Designing a minibinder against phosphinothricin N-acetyltransferase

The target is phosphinothricin N-acetyltransferase from Bacillota, a member of an enzyme family known for inactivating the herbicide phosphinothricin. The binder has 65 residues, with three helices and a long loop between the second and third.

Target sequence: MEFRLAKKSDAKRLLEIYKPYVEKTAITFEYEVPTIAEFEKRIEKIGSRYPYIVAIENDKIIGYAYAGAYRERAAYDWVVELSIYLDENERQHGAGSALYQKLLTALSALNYQRAYACITYPNPASVAFHKKFGFEQIGLFPKAGYKFEQWYGIVWLERSLQTTDKVSEIKLLTDLSENELEKILAN

Starting binder sequence: MTREEVKLAVMQEVEDMDEEQLDAFFEQLRKQRKEKGLDPDDLLFVTDDEYVDTMEEMGLLKEYN

Predicted structure:
Amino acid sequence: MEFRLAKKSDAKRLLEIYKPYVEKTAITFEYEVPTIAEFEKRIEKIGSRYPYIVAIENDKIIGYAYAGAYRERAAYDWVVELSIYLDENERQHGAGSALYQKLLTALSALNYQRAYACITYPNPASVAFHKKFGFEQIGLFPKAGYKFEQWYGIVWLERSLQTTDKVSEIKLLTDLSENELEKILAN
Amino acid sequence: MTREEVKLAVMQEVEDMDEEQLDAFFEQLRKQRKEKGLDPDDLLFVTDDEYVDTMEEMGLLKEYN
């Protein structure tokens, strides 16, 4: 299993992974599958600032994970929200664990301070998975999204990316050397 | 109840388990995932059917009529 940063040209394949979650689940609150052009713009916008990582097995992308802004005001800049999706037919490779490990490592190296995950409630397996990665539940909104003619909650989970509360200047992805990035994605 | 309502009710029942019950549920879930060739510890995307199958195997699946 190999890892690299997402490219704009990955949009079609990432949408193939994302589409079943939009159409068949409440894991995402999106109602309609984005167009390829819309998804290309999302990859470019997010990936210009944040790690956006794809997992590849047998020359095919089988999952992806990325960070994004938690909120836009400058005081939030050290806090990110994580997203991850796996090909529903490729869940035998441990790609979720590997993607999160690499994403969290990259975010720590870029001097981000905290990571949030927003999970549809109920989802006890995903909560347990996040706790294994050092997240703790910090909130529950019991009726936050309406889909499939029913209400779903959201659970907020949080972990620190650093050992101290003193912040450092956030690095750009381009501030990581090619060797540094390669080591993060290899491990 | 609709199929979606049944699936949601099953997941809510798992959420309401005490610690001992929840440990047993995840032990059974990991076992069934291994038998299906899935990663038993990568619980990020457990399907609704996997929850239902696990509850059924444990004899905890209710009749939702």
């Amino acid at each position: 299993m190999e890892f690299r940063l997402a490219k704009k040209s990955d949009a079609k394949r990432l949408l193939e992974i994302y589409k079943p979650y939009v159409e068949k689940t409440a894991i995402t609150f999106e109602y309609e599958v984005p167009t390829i052009a819309e998804f290309e713009k999302r990859i470019e916008k997010i990936g210009s600032r944040y790690p956006y990582i794809v997992a590849i097995e047998n020359d095919k992308i089988i999952g992806y994970a990325y960070a994004g802004a938690y909120r836009e005001r400058a005081a939030y800049d050290w806090v990110v929200e994580l997203s991850i999706y796996l090909d529903e037919n490729e869940r035998q490779h441990g790609a979720g664990s590997a993607l999160y490990q690499k994403l969290l490592t990259a975010l720590s190296a870029l001097n981000y301070q905290r990571a949030y995950a927003c999970i549809t409630y109920p989802n006890p397996a995903s909560v347990a998975f996040h706790k294994k990665f050092g997240f703790e539940q910090i909130g529950l909104f019991p009726k936050a999204g309406y889909k499939f003619e029913q209400w779903y909650g959201i659970v907020w989970l949080e972990r620190s990316l650093q050992t101290t509360d003193k912040v450092s200047e956030i690095k750009l992805l381009t501030d990581l050397s090619e060797n540094e990035l390669e080591k993060i994605l290899a491990n | 109840m609709t199929r979606e309502e049944v699936k949601l009710a099953v997941m809510q029942e798992v959420e309401d388990m005490d610690e001992e019950q929840l440990d047993a549920f995840f032990e059974q879930l990991r076992k069934q995932r291994k038998e299906k060739g899935l990663d038993p510890d990568d619980l990020l995307f457990v399907t609704d059917d996997e929850y239902v199958d696990t509850m059924e195997e444990m004899g905890l699946l209710k009749e939702y009529n």

One part of the site on the target comprises the strand from Ile84 to Leu86, the segment from Arg91 to Ser97, and nearby Tyr21 and Ile27. The other runs from Tyr121 through Pro122 and Asn123 into a helix beginning at Pro124. The binder's long loop lies against the first part, while its helices mainly meet the second.

All structures and effects described here are computed predictions, not measurements. Each variant is compared with the parent sequence, meaning the best design up to that point.

1. R33T+D42H appears, in the model, to impair binding severely. No reliable pose emerges. In the parent, the binder's loop residue Asp42 rests on target Gly94 and Gly96 and hydrogen bonds to the backbone of Ala95 and Gly96. A carboxylate suits the exposed amide groups at the start of a helix, and histidine probably cannot replace it. Removing binder Arg33 from beside the like-charged target Arg91 might seem helpful, but its effect cannot be separated here.

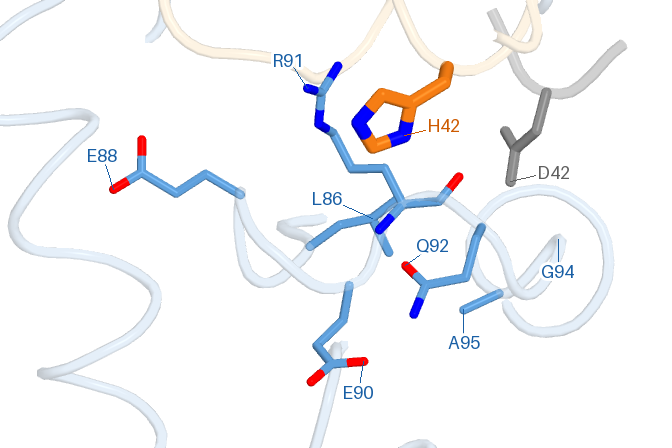
D42H, laid onto the earlier design's pose near target Arg91, Gly94 and Ala95, with the old side chain gray, the new one orange and target residues blue. Only one of the repeated predictions is pictured each time, with dashes for its possible hydrogen bonds; the description keeps to bonds found in a majority of the models.

2. Q12Y+G37L, compared with the parent sequence, produces looser predicted binding. In helix 1, Tyr12 lies against target Tyr121 and Pro122 but lacks the hydrogen bond that Gln12 makes to Tyr121. Leu37, like the glycine before it, only grazes target Gln92. However, the neighbouring binder residues Leu38 and Asp39 lose their packing and backbone hydrogen bond, respectively, with target Arg91. Glycine may permit a loop shape that leucine resists.

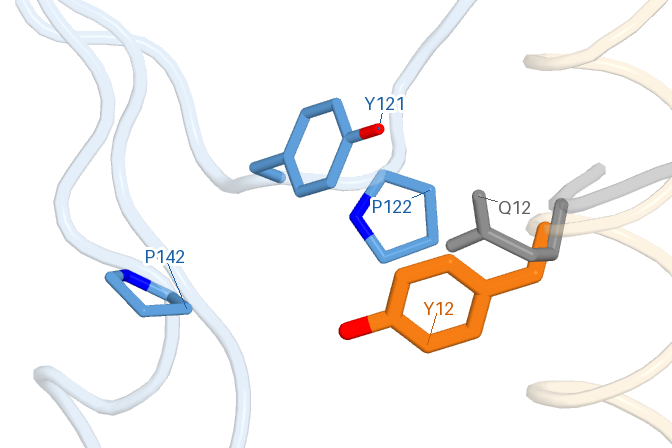
Q12Y with target Tyr121, Pro122 and Pro142.

3. Binding-wise, the F45Y variant is predicted to be about unchanged. Either ring at this loop position nestles among target Tyr21, Ile27, Ile84, Tyr85 and Leu86, and the backbone hydrogen bond to Arg91 persists. Tyrosine adds a hydrogen bond to the Ile84 backbone, perhaps only repaying the cost of burying its hydroxyl. A few contacts gained elsewhere bring no clear benefit either, and Phe45 stays.

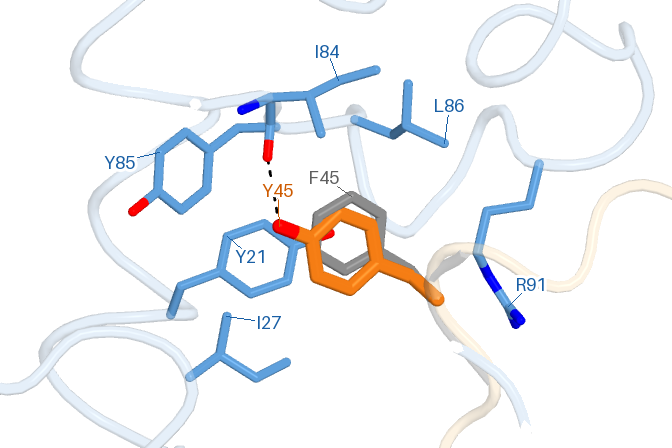
F45Y among target Tyr21, Ile27, Ile84, Tyr85, Leu86 and Arg91.

4. With Q12V+Y51W, the binder's modelled affinity falls sharply. The variant cannot be placed with confidence. The parent's Tyr51, in helix 3, packs against target Pro124 and hydrogen bonds to Asn123 and the Ala125 backbone. Tryptophan is larger and has no hydroxyl, so it probably fits this arrangement poorly. Valine also cannot make Gln12's hydrogen bond to target Tyr121, and either substitution could contribute.

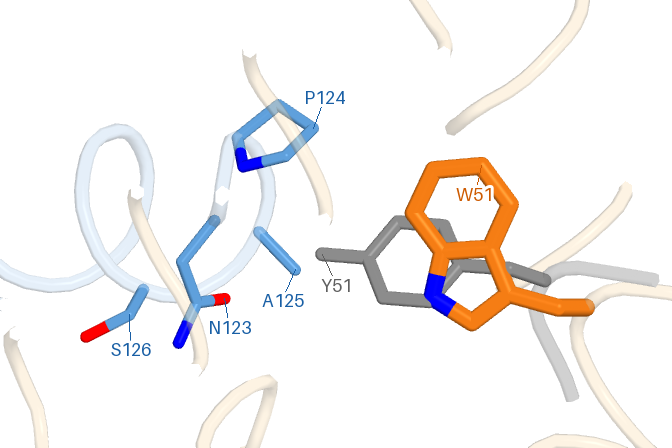
Y51W, laid onto the earlier design's pose beside target Asn123, Pro124 and Ala125.

5. L44I is predicted to improve binding to the target. This loop residue keeps its contacts with target Ile84 and Phe129 and exchanges Gly96 for Leu86, while binder Asp42 gains a hydrogen bond to target Ser97. Isoleucine branches closer to the backbone, which may fit this hydrophobic patch better and steady the loop. The gain comes even though binder Glu15 loses contact with target Pro122 and Pro124. This variant becomes the parent sequence.

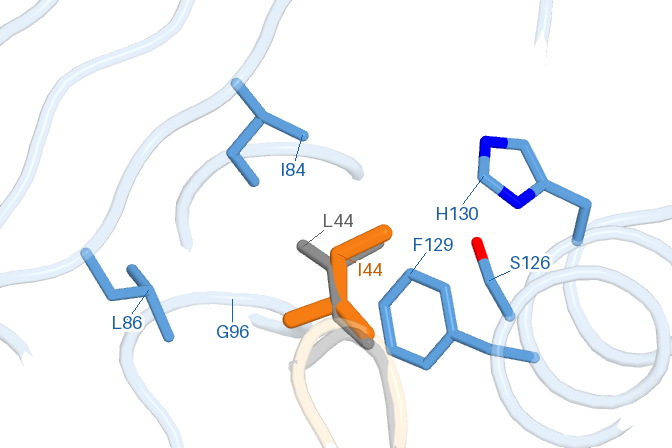
L44I with target Ile84, Leu86, Gly96 and Phe129.

6. V14G, set against the new parent, gives much looser computed binding. No dependable complex is found. Binder Val14 in helix 1 normally rests against the ring of target Pro124. Glycine removes that nonpolar surface and also tends to destabilise helices, so the loss may reflect both packing and folding. Because the substitution is made alone, the effect belongs to this position.

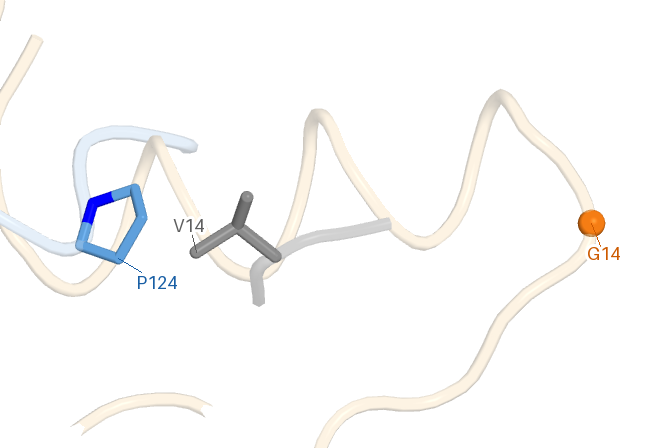
V14G, laid onto the earlier design's pose next to target Pro124.

7. In predicted binding, the L8Y+Q12K variant is improved. Tyr8 retains the leucine's contact with target Pro122 and also reaches Tyr152, plausibly because its ring spans more surface. Lys12 replaces a hydrogen bond to target Tyr121 with packing, for which its long methylene chain is well suited. That hydrogen bond therefore seems dispensable. Neither substitution can be credited alone, and both are carried forward.

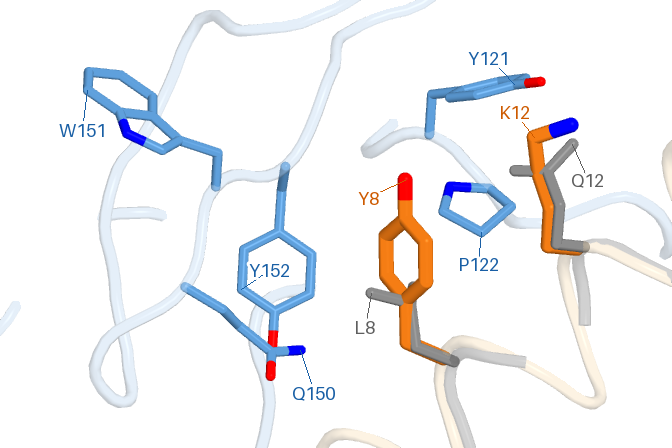
L8Y+Q12K with target Tyr121, Pro122, Gln150, Trp151 and Tyr152.

8. Through D39L+D42V, the binder's expected affinity drops steeply. Its position on the target becomes uncertain. In the parent, Asp39 pairs backbone to backbone with target Arg91, touches Gln92 and hydrogen bonds to the Gly94 backbone. Asp42 bonds to the backbone from Ala95 to Ser97 and to the serine side chain. Two hydrocarbon side chains would likely leave much of this polar segment without partners.

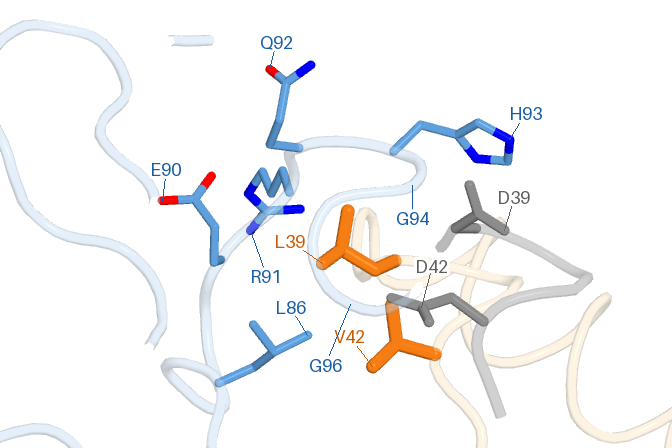
D39L+D42V with target Arg91, Gln92, His93, Gly94 and Gly96.

9. L38M appears to weaken modelled binding. Methionine lies along target Arg91 just as leucine does, but the adjacent binder Asp39 loses its contact with target Gln92. The branched, less flexible leucine may hold this part of the loop in place better, although so small a change in contacts explains the result only partly. Leu38 is retained.

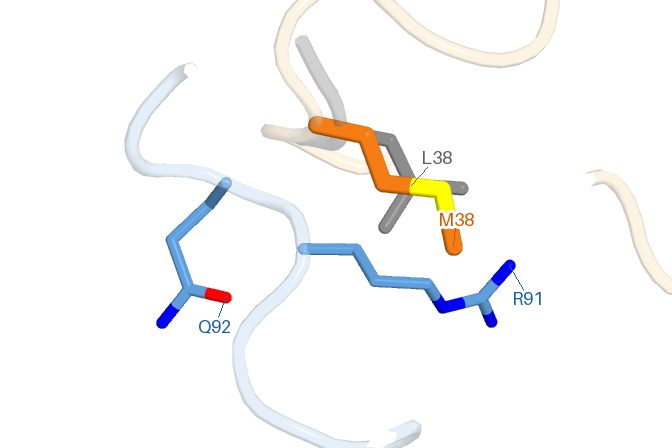
L38M beside target Arg91 and Gln92.

10. T47Q+Y51Q, relative to the parent sequence, produces far looser predicted binding. No convincing pose remains. Binder Thr47 hardly reaches target Arg91, whereas Tyr51 both packs and hydrogen bonds across target Asn123 to Ala125, making it the likelier source of the loss. Glutamine can form hydrogen bonds but offers no flat ring to lay against Pro124. As in variant 4, a second substitution clouds the attribution.

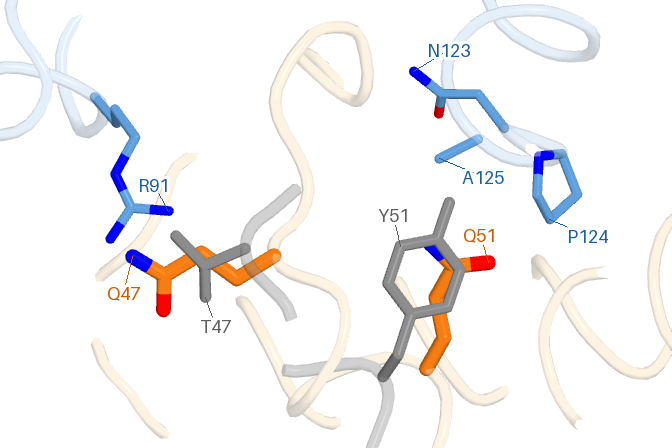
T47Q+Y51Q with target Arg91, Asn123, Pro124 and Ala125.

11. As for binding, the D42S+L43M variant is computed to be greatly impaired. The model finds no settled way to dock it. Serine is polar, but shorter than aspartate and uncharged, so it probably cannot sustain the bonds to target Ala95, Gly96 and Ser97. Methionine may also disturb the contact of binder Leu43 with target Ala125. Bulky, nonpolar and small polar replacements for Asp42 have each accompanied a large loss.

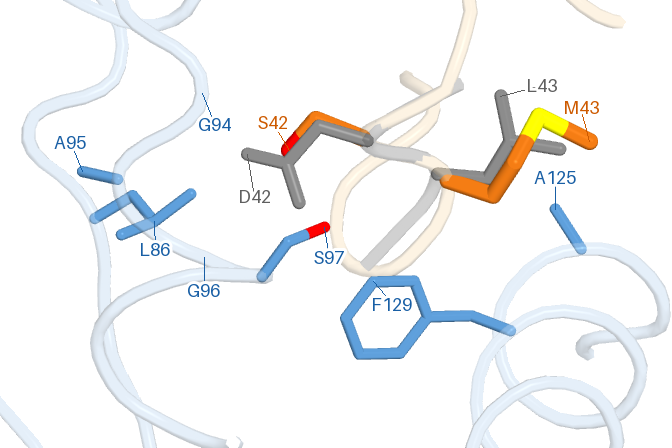
D42S+L43M with target Gly94, Ala95, Gly96, Ser97, Ala125 and Phe129.

12. When F26Y+L43F modifies the binder, predicted affinity falls a long way. Its pose cannot be trusted. In the parent, Phe26 of helix 2 covers target Pro124, Ala125 and Ala128, and Leu43 also meets Ala125. These small side chains let the target helix come very close, so an extra hydroxyl or a larger ring may crowd it. The pair does not reveal which matters more.

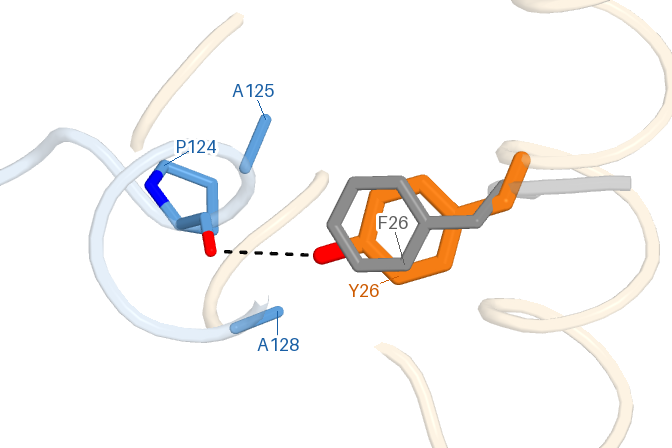
F26Y against target Pro124, Ala125 and Ala128.

13. M11Y+T47S appears to strengthen predicted binding. Tyr11 in helix 1 takes over methionine's contact with target Pro122, and Ser47 remains at the fringe of target Arg91, as threonine is in the parent. Binder Phe26 loses its contact with target Pro124. Aromatic rings often stack well on proline, which could favor Tyr11, but the contacts show no clear cause for the gain. Both substitutions enter the parent sequence.

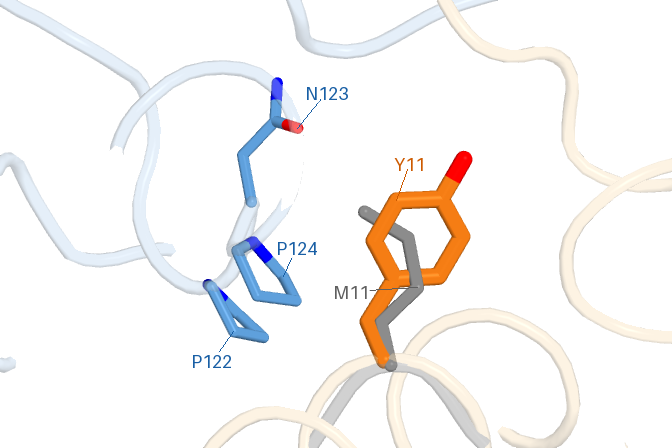
M11Y with target Pro122, Asn123 and Pro124.

14. R33H+V46A, compared with that parent, yields much looser modelled binding. No well-defined complex results. Alanine shortens the loop side chain with which binder Val46 touches target Ala125, possibly leaving a gap. Histidine should ease the repulsion between binder Arg33 and target Arg91, yet, as in variant 1, any benefit is invisible. Arg33 may support the binder's own structure, or its partner substitutions may account for both losses.

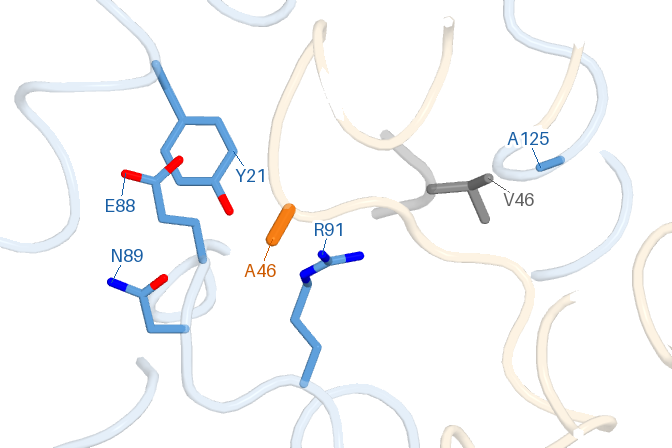
V46A, laid onto the earlier design's pose with target Tyr21, Arg91 and Ala125.

15. In terms of expected binding, the Y8E+L38N variant is badly impaired. It has no credible placement on the target. Glutamate removes the ring that spans target Pro122 and Tyr152, putting a charge where both leucine and tyrosine supply nonpolar surface. Asparagine is shorter and more polar than Leu38, which lies along target Arg91. Two hydrophobic contacts are probably weakened at once.

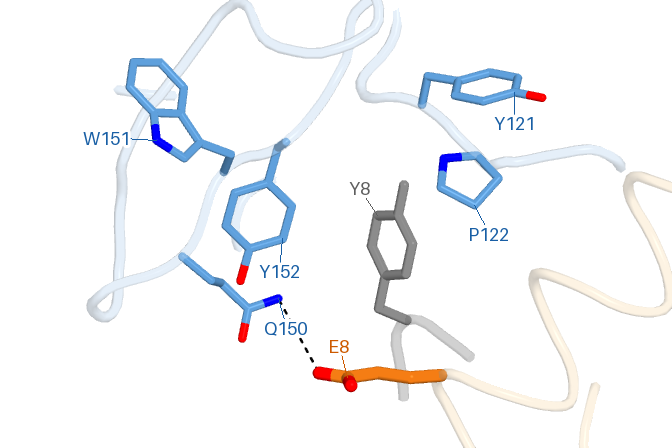
Y8E near target Tyr121, Pro122, Gln150 and Tyr152.

16. Under G37Q+I44L, the binder's computed affinity declines steeply. Leu44 still meets target Ile84 and Phe129 but no longer Leu86. Binder Asp42 loses hydrogen bonds to target Ser97 and the Ala95 backbone, and binder Glu4 loses one to target Gln150. This largely reverses variant 5 and supports isoleucine at position 44. Gln37 only skims target Gln92, but replacing the glycine may strain the loop, as suggested for variant 2.

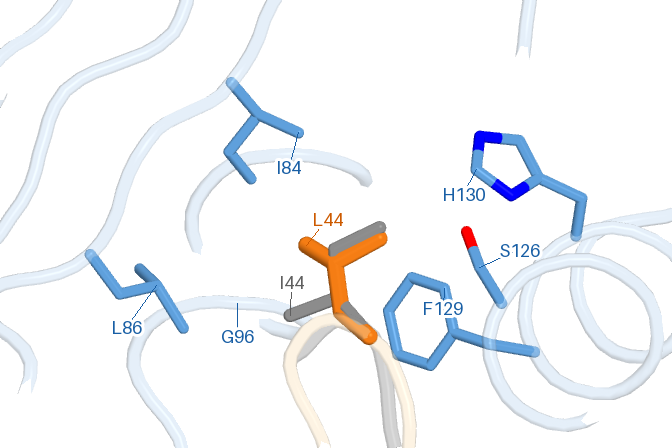
I44L with target Ile84, Leu86, Gly96 and Phe129.

17. T2Q+Y51W is predicted to impair binding heavily. The binding mode is left unresolved. Binder Thr2, near the amino terminus, has no lasting contact with the target, so suspicion falls on the loss of Tyr51 from target Asn123, Pro124 and Ala125. Together with variants 4 and 10, this suggests that the position needs both tyrosine's ring and its precisely placed hydroxyl.

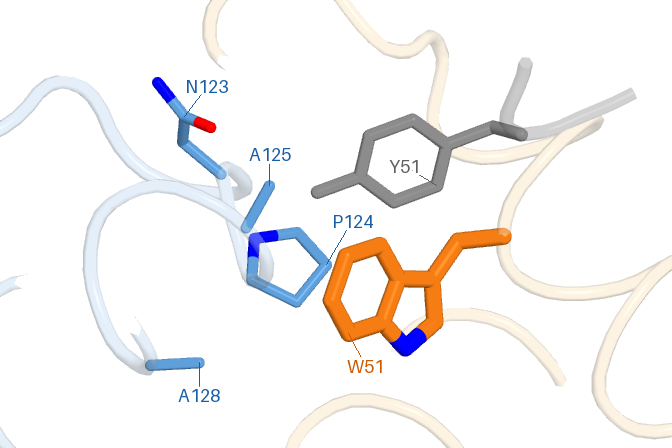
Y51W beside target Asn123, Pro124, Ala125 and Ala128.

18. E15W+T54V, compared with the parent sequence, produces tighter predicted binding. Glu15 in helix 1 touches only target Tyr121 and Pro122, whereas Trp15 also reaches Asn123, Pro124, Val127, Leu140 and Val155. A broad indole should suit this largely hydrophobic surface better than a carboxylate. Binder Asp41 gains a backbone hydrogen bond to target Lys132, while Asp42 loses its bond to the Ser97 side chain. Position 54 in helix 3 makes no persistent contact with either residue in place, so tryptophan is the likelier contributor, though it is not tested alone. Both substitutions are kept.

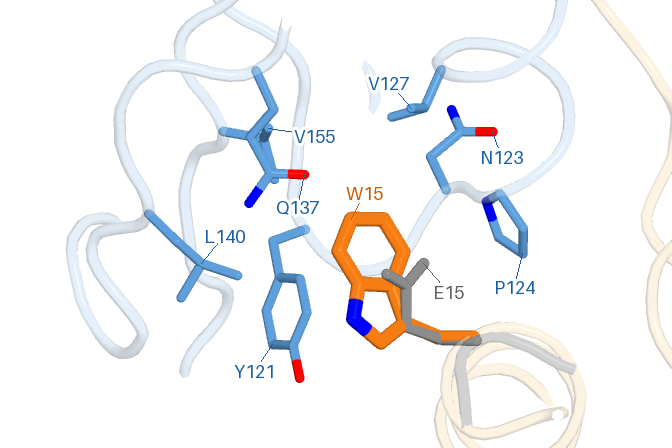
E15W with target Tyr121, Asn123, Pro124, Val127, Leu140 and Val155.

Variant 18 is the best design overall, carrying L8Y+M11Y+Q12K+E15W+L44I+T47S+T54V. Its interface is confidently modelled, and it is predicted to bind far better than the starting design.

Final binder sequence: MTREEVKYAVYKEVWDMDEEQLDAFFEQLRKQRKEKGLDPDDLIFVSDDEYVDVMEEMGLLKEYN

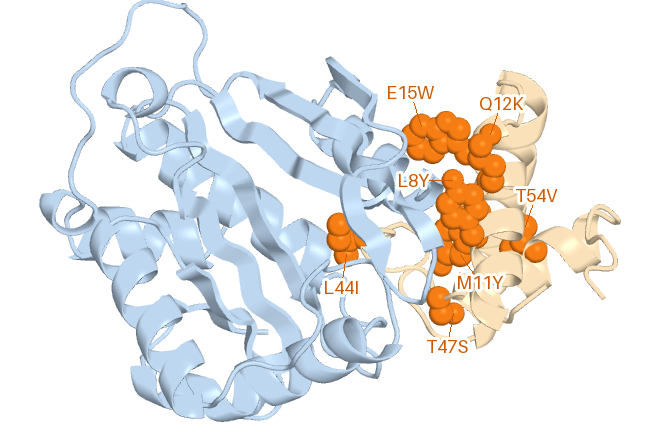
The whole final complex, with the target pale blue, the binder pale orange and side chains that differ from the start as orange spheres.

For this target, the predictions favor broad nonpolar coverage of the region from Tyr121 to Pro124. Binder helix 1 supplies it with aromatic rings at positions 8, 11 and 15, valine at 14 and a long lysine at 12. In the loop, they favor Ile44 against target Ile84, Leu86 and Phe129, and either phenylalanine or tyrosine at 45 in the neighbouring pocket. The target's exposed backbone from Arg91 to Ser97 appears to want the binder's Asp39 and Asp42, with Leu38 and Gly37 alongside. Around target Ala125, the preferred binder residues are Phe26, Leu43, Val46 and Tyr51.

The predictions argue against removing Val14's side chain, putting methionine at 38 or returning to leucine at 44. On the weaker evidence of paired substitutions, they also discourage replacing the two loop aspartates, Gly37 or Tyr51, placing a charge at position 8, or resizing the side chains around target Ala125. Extra hydrophobic surface seems most useful on helix 1, while the loop favors closely matched shapes and intact backbone hydrogen bonds.